Student: The target is S100 calcium binding protein, beta (neural), from Gnathostomata.

Target sequence: MTDLETSMATIIAVFHKYAEREGDKHKLKKSELKDLINDELPNLLGHVKDQATLDGLMESLDADGDAECDFQEFMTFVTMVTICCHEF

Starting nanobody: QVQLVESGGGLVQAGGSLRLSCAASGATFIGLIWTWFRQAPGKEREFVAAVNSLGGGTTYLPSVKGRFTISRDNAKNTVYLQMSSLKPEDTAVYYCGGLVLLLGRLLELYFYWGQGTQVTVSS

Predicted complex (target, then binder):
Amino acid sequence: MTDLETSMATIIAVFHKYAEREGDKHKLKKSELKDLINDELPNLLGHVKDQATLDGLMESLDADGDAECDFQEFMTFVTMVTICCHEF
Amino acid sequence: QVQLVESGGGLVQAGGSLRLSCAASGATFIGLIWTWFRQAPGKEREFVAAVNSLGGGTTYLPSVKGRFTISRDNAKNTVYLQMSSLKPEDTAVYYCGGLVLLLGRLLELYFYWGQGTQVTVSS
Repeated sequence: MTDLETSMATIIAVFHKYAEREGDKHKLKKSELKDLINDELPNLLGHVKDQATLDGLMESLDADGDAECDFQEFMTFVTMVTICCHEF
Repeated sequence: QVQLVESGGGLVQAGGSLRLSCAASGATFIGLIWTWFRQAPGKEREFVAAVNSLGGGTTYLPSVKGRFTISRDNAKNTVYLQMSSLKPEDTAVYYCGGLVLLLGRLLELYFYWGQGTQVTVSS
């Protein structure tokens, strides 16, 4: 596998590592998203220590208000952060 | 620190229009998602609209879709909510929220709230 293919596979694997749903692995709860950000992105993003920041993130990503983050919403977040890291 | 300041609220007749503004200032930041929320007395805060940094993708509460438009002006660090065809049910305090990355030695993720602006729609 190429570096790009490996990187994409790793992003997918990390999402599933934190998404814990019986029968359906496509959704992250707020606590799982917090753990993912803090454990997998500590060197690109500072630790999310502020509960208000986590709440705002979920409310802003979660258009239907179910308090869960699907893979598409997760990738939107990852893409925004990646673009910022490229420009920074 | 980033500060969000809303303006443009007020009293308006049903069927009328208002434009809310949210100006962001303070530390150097990159805005990821700008969001409007509202809270009526005795009710929980509810999402109204959001605009993201990926091509300006927007999301709306179904009950306001087609009546409200969120937009952003990156040069002014300002987010707008254009409200049209206002109904008494739209009466609430409207809050701006911003998910940002603060630019320092690391990119730090924060969410900031404004103080709110009152919108009152009379029948």

Tutor: Every structure and outcome here comes from computational prediction, not from laboratory measurement.

Student: Numbering each chain sequentially, the first candidate has alanine in place of the nanobody's Thr35 and threonine in place of its Leu54. What happens?

Tutor: Thr35 in CDR1 hydrogen-bonds to target Ser60, while Leu54 in CDR2 rests against target Thr76, Thr79 and Met80. Predicted affinity falls sharply, and no reliable binding arrangement emerges. Losing the hydroxyl, the hydrophobic bulk or both could be responsible.

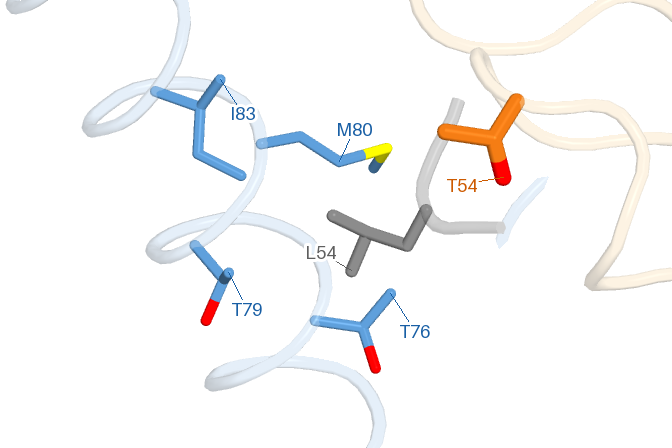
Threonine in place of Leu54, overlaid on the earlier pose near target Thr76, Thr79 and Met80, with the old side chain gray, the new orange and the target blue. Each close-up shows one of several predicted models, with close polar atoms joined by dashes; the description keeps to bonds found in a majority of the models.

Student: What about asparagine in place of both Leu101 and Leu109?

Tutor: These CDR3 leucines touch target Cys84 and Phe77, respectively. The edits are predicted to destabilize the complex severely. Polar amides probably suit these greasy surfaces poorly.

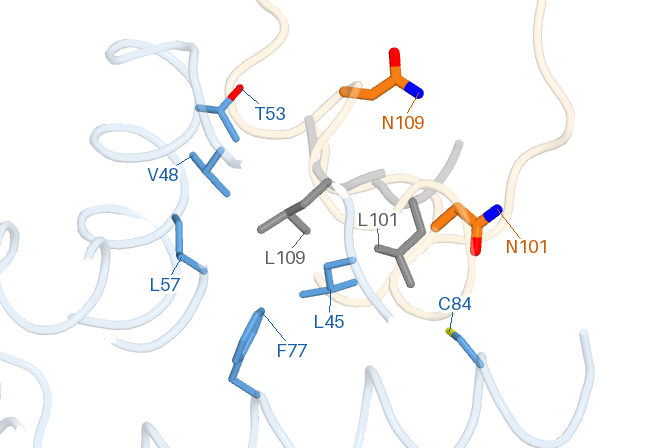
Asparagine in place of Leu101 and Leu109, overlaid on the earlier pose near target Phe77 and Cys84.

Student: And methionine in place of Leu54, with phenylalanine in place of Leu99?

Tutor: Leu54 covers the target's Met80 patch, and Leu99 in CDR3 meets target Leu57. The pair is predicted to diminish binding greatly. Both replacements are hydrophobic, so shape may matter too.

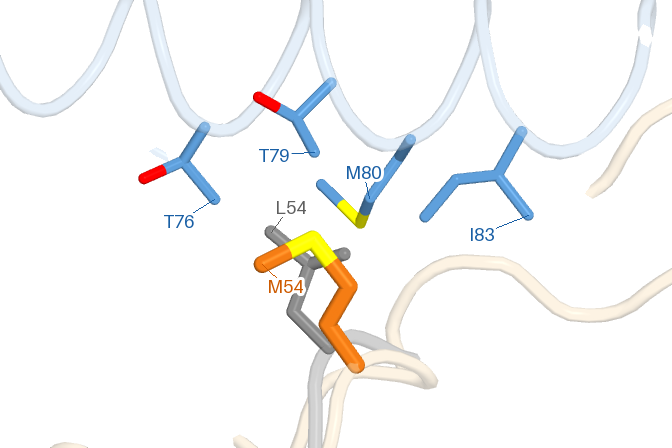
Methionine in place of Leu54, near target Thr76, Thr79 and Met80.

Student: Tyrosine in place of Ile30 and glutamate in place of Gly104?

Tutor: Ile30 in CDR1 contacts target Cys84; Gly104 in CDR3 grazes target Phe88. Predicted affinity is essentially unchanged, so the starting design remains the incumbent. Tyrosine keeps the contact and glutamate finds no lasting partner, though binder Leu107 loses its backbone hydrogen bond to target Gly46.

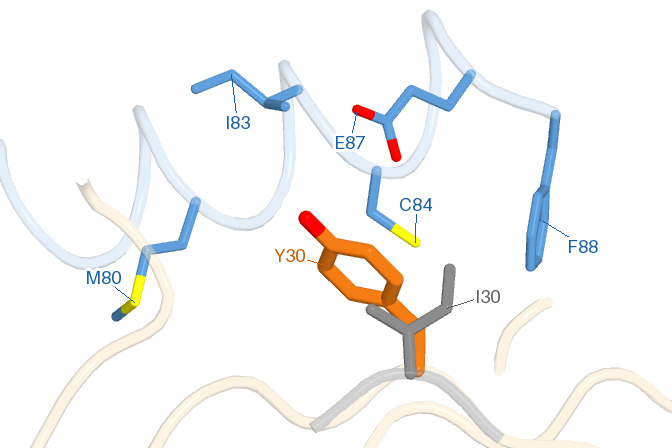
Tyrosine in place of Ile30, near target Cys84 and Phe88.

Student: Isoleucine in place of Leu54 and tryptophan in place of Leu103?

Tutor: Leu54 lies on the target's Met80 patch, and Leu103 in CDR3 on target Phe88. Predicted affinity holds level, and the incumbent stays. Both replacements preserve those contacts, while binder Leu106 picks up target Asn43, Leu45 and Gly46 without evident benefit.

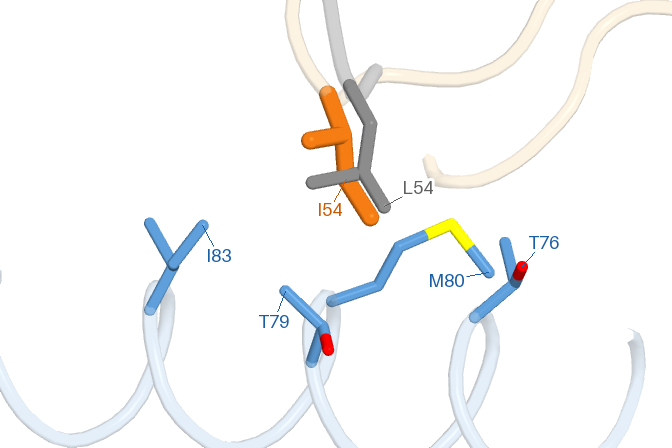
Isoleucine in place of Leu54, near target Thr76, Thr79 and Met80.

Student: How about asparagine in place of Leu107 and lysine in place of Tyr110?

Tutor: In CDR3, Leu107 shares a backbone hydrogen bond with target Gly46 and contacts target Cys84, Cys85 and Phe88; Tyr110 brushes target Thr53. This candidate is predicted to boost binding and becomes the incumbent. Lys110 forms a salt bridge with target Asp50, whereas Asn107 only skims target Leu44, Leu45 and Gly46, and binder Leu101 leaves target Cys84. The charge pair may outweigh the lost packing, but neither edit is tested alone.

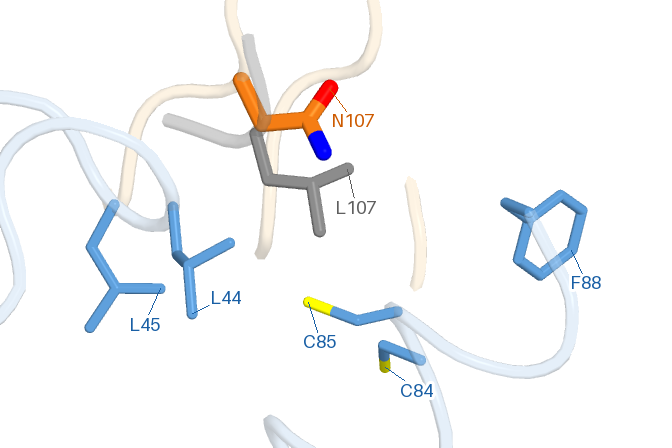
Asparagine in place of Leu107, near target Leu44, Leu45 and Phe88.

Student: Tyrosine in place of Leu32 and glutamine in place of Lys110?

Tutor: Leu32 in CDR1 sits against target Met80, and Lys110 pairs with target Asp50. Predicted affinity falls steeply. Neutral glutamine cannot form that salt bridge, and tyrosine may crowd the target helix.

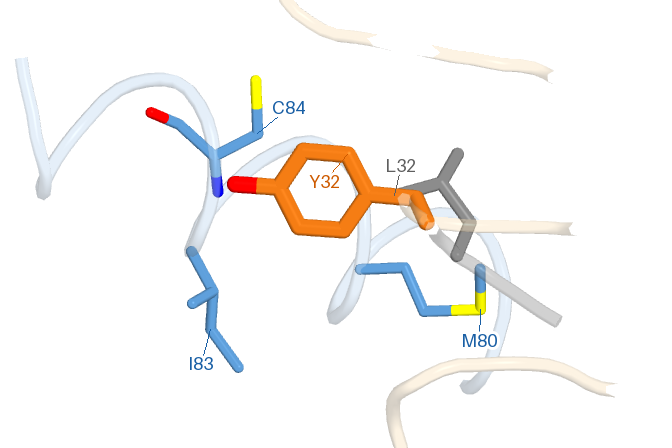
Tyrosine in place of Leu32, near target Met80, Ile83 and Cys84.

Student: Isoleucine in place of Leu32 and aspartate in place of Ser53?

Tutor: Both original residues touch target Met80, Ser53 only lightly from CDR2. The edits are predicted to destabilize the complex greatly. Altered branching or a charge beside methionine might be the cause.

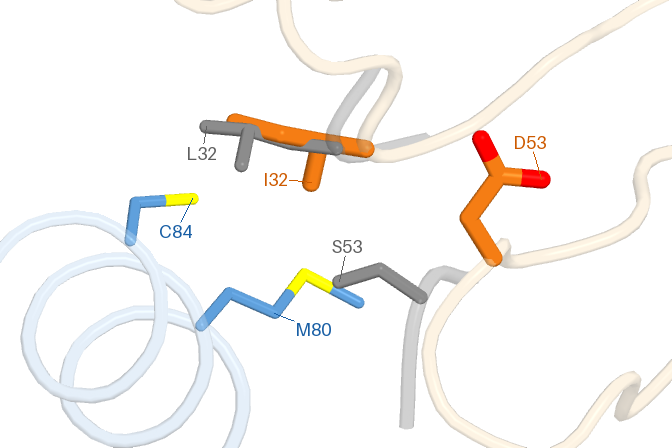
Isoleucine in place of Leu32 and aspartate in place of Ser53, near target Met80 and Cys84.

Student: What follows from histidine in place of Asn52 and tyrosine in place of Leu109?

Tutor: Asn52 in CDR2 grazes target Thr76 and Met80. Leu109 nestles against target Leu57 and Phe77, its backbone hydrogen-bonded to target Leu45. Predicted affinity falls far below the incumbent's, perhaps because the rings need too much room.

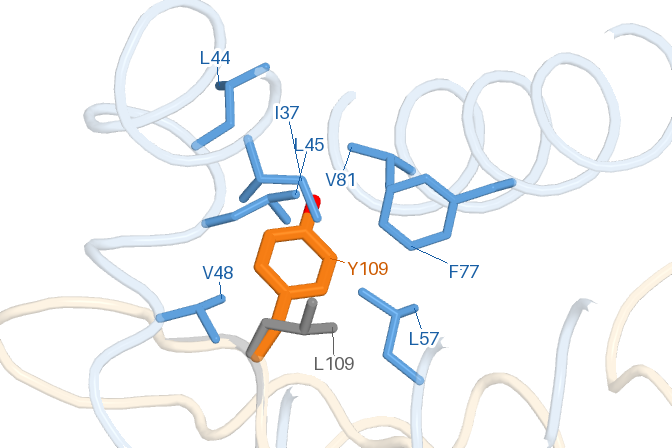
Tyrosine in place of Leu109, overlaid on the earlier pose near target Leu45, Leu57 and Phe77.

Student: Tyrosine in place of Thr35 and glutamate in place of Leu99?

Tutor: Thr35 hydrogen-bonds to target Ser60, and Leu99 leans on target Leu57. This is predicted to diminish binding drastically. Tyrosine may be too large, and burying glutamate against leucine is probably costly.

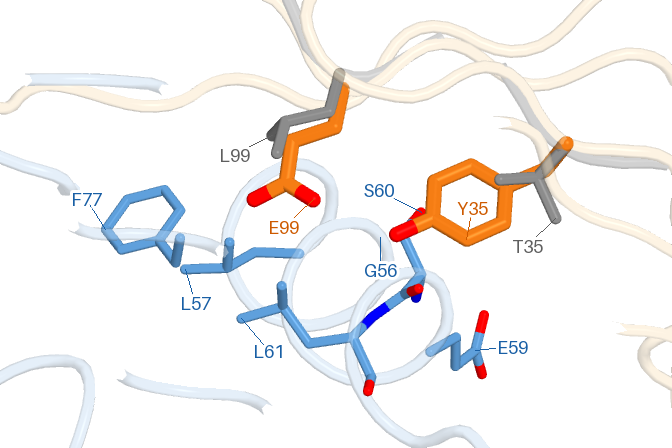
Tyrosine in place of Thr35 and glutamate in place of Leu99, overlaid on the earlier pose near target Leu57 and Ser60.

Student: Arginine in place of Ile33 and aspartate in place of Asn52?

Tutor: Ile33 in CDR1 contacts target Ser60, Leu61 and Met80; Asn52 skims target Thr76 and Met80. The pair is predicted to stabilize the complex, and both edits carry forward. Arg33 hydrogen-bonds to the backbone of target Ser60, and both new residues lie against target Met80.

Elsewhere, binder Leu32, Phe37 and Phe47 gain contacts with target Cys84, Ser60 and Ala63, respectively. Binder Thr35 loses its hydrogen bond, and binder Leu54 and Thr59 release target Thr79 and Ala63. Arginine may help by combining a greasy stem with a polar tip, though its share is unknown.

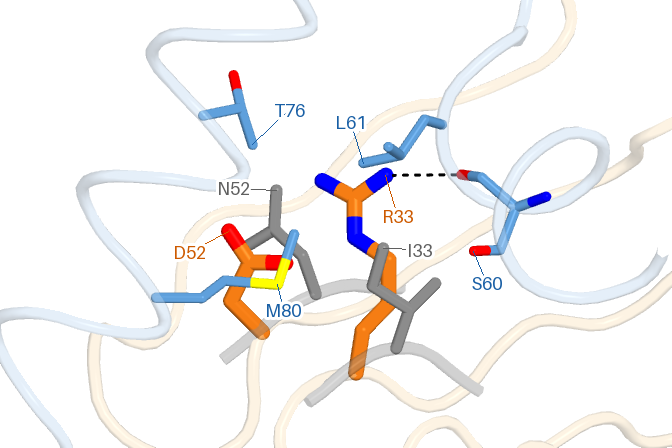
Arginine in place of Ile33 and aspartate in place of Asn52, near target Ser60 and Met80.

Student: Methionine in place of Leu54 and leucine in place of Phe111?

Tutor: Leu54 now meets target Ile83 and Cys84. Phe111 in CDR3 spans target Thr53, Gly56 and Ser60, with a backbone hydrogen bond to that threonine. Predicted affinity falls sharply. Leucine may cover the helix less well than a flat ring, although this methionine also features in an earlier large loss.

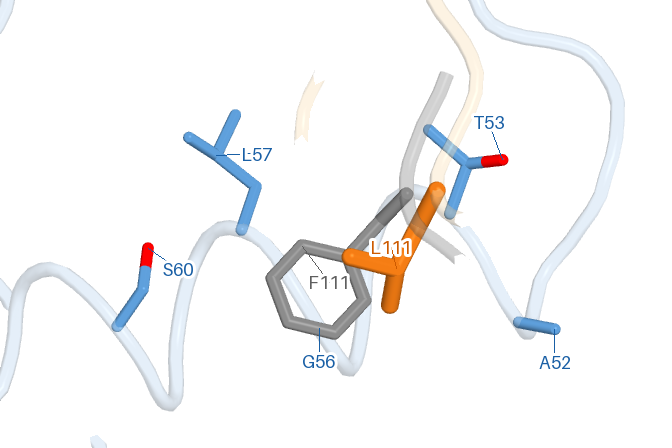
Leucine in place of Phe111, near target Thr53, Gly56 and Ser60.

Student: And isoleucine in place of both Gly31 and Leu99?

Tutor: Gly31 in CDR1 has no consistent target partner; Leu99 touches target Leu57. Predicted affinity rises, making this the incumbent. Ile99 reaches target Ser60 as well as Leu57, while Ile31 remains unengaged. Binder Thr35 regains its hydrogen bond, binder Leu32 returns to target Met80, and binder Asn107 hydrogen-bonds to the backbone of target Leu44. Either edit might help seat the loops.

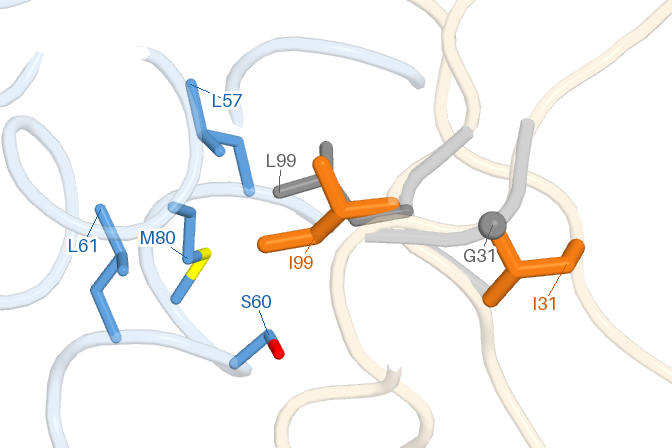
Isoleucine in place of Gly31 and Leu99, with target Leu57, Ser60 and Met80.

Student: Leucine in place of Thr35 and valine in place of Phe111?

Tutor: Thr35 hydrogen-bonds to target Ser60, and Phe111 lies across target Thr53, Gly56 and Ser60. The edits are predicted to destabilize the complex severely. Leucine lacks the hydroxyl, and valine probably cannot span that surface.

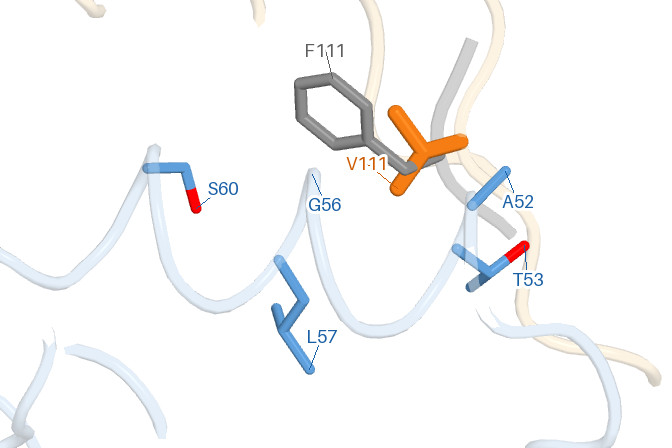
Valine in place of Phe111, near target Thr53, Gly56 and Ser60.

Student: Threonine in place of Gly57 and alanine in place of Leu103?

Tutor: Neither Gly57 in CDR2 nor Leu103 steadily touches the target in the incumbent. Predicted affinity is about the same, and the edits are not kept. The replacements also lack lasting contacts, which likely explains the tolerance.

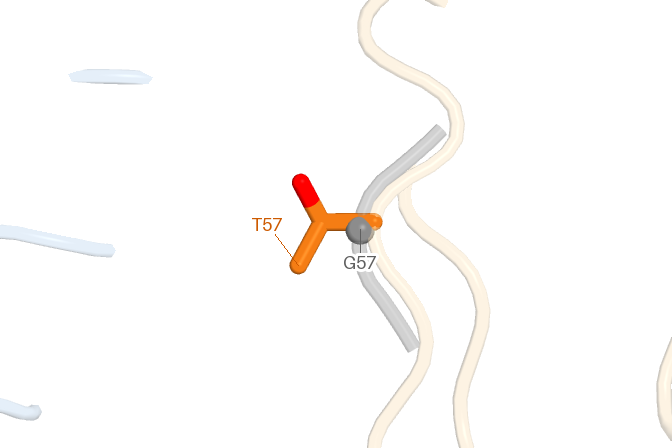
Threonine in place of Gly57, with no target residue close enough to draw.

Student: Leucine in place of both Asp52 and Phe111?

Tutor: Asp52 rests on target Met80, and Phe111 covers the helix around target Gly56. This candidate is predicted to diminish binding greatly. Every candidate lacking Phe111 fares badly, suggesting that its ring matters, but each carries a second edit.

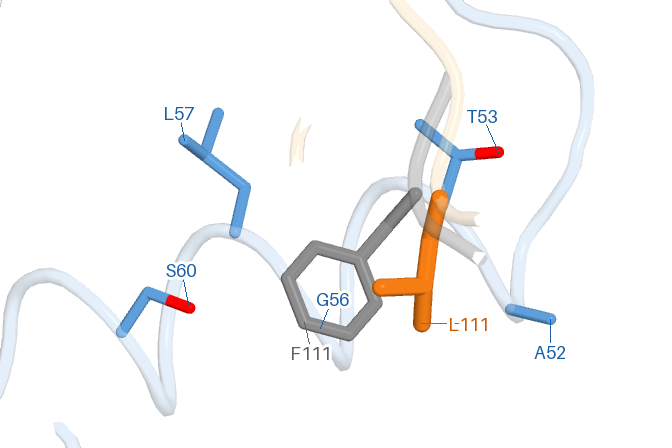
Leucine in place of Phe111, near target Thr53, Gly56 and Ser60.

Student: Which design comes out best?

Tutor: The incumbent, carrying Ile31, Arg33, Asp52, Ile99, Asn107 and Lys110. Its predicted affinity is far above the starting design's, and its interface is modelled with moderate confidence.

Final sequence: QVQLVESGGGLVQAGGSLRLSCAASGATFIILRWTWFRQAPGKEREFVAAVDSLGGGTTYLPSVKGRFTISRDNAKNTVYLQMSSLKPEDTAVYYCGGIVLLLGRLNELKFYWGQGTQVTVSS

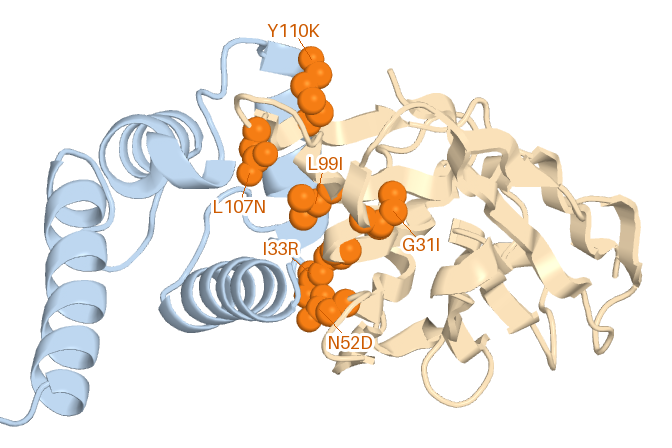
The final complex, with the target pale blue, the binder pale orange and the changed side chains as orange spheres.

Student: So what does this target want from a binder?

Tutor: The predictions favor fitted hydrophobic side chains: binder Leu32 on target Met80 and Cys84, binder Leu54 around target Ile83, binder Ile99 on target Leu57, binder Leu109 on target Phe77, and the binder's Phe111 ring over target Gly56. They also favor polar anchors, with binder Arg33 and Thr35 hydrogen-bonding to target Ser60, binder Asn107 to the backbone of target Leu44, and binder Lys110 and framework Arg45 pairing with target Asp50 and Glu59.

Because the edits come in pairs, the warnings are tentative. In the binder, the predictions argue against rings or polar groups at positions 99 and 109, bulkier residues at 35, smaller aliphatic ones at 111, methionine or threonine at 54, replacing Leu32, and removing the charge at 110.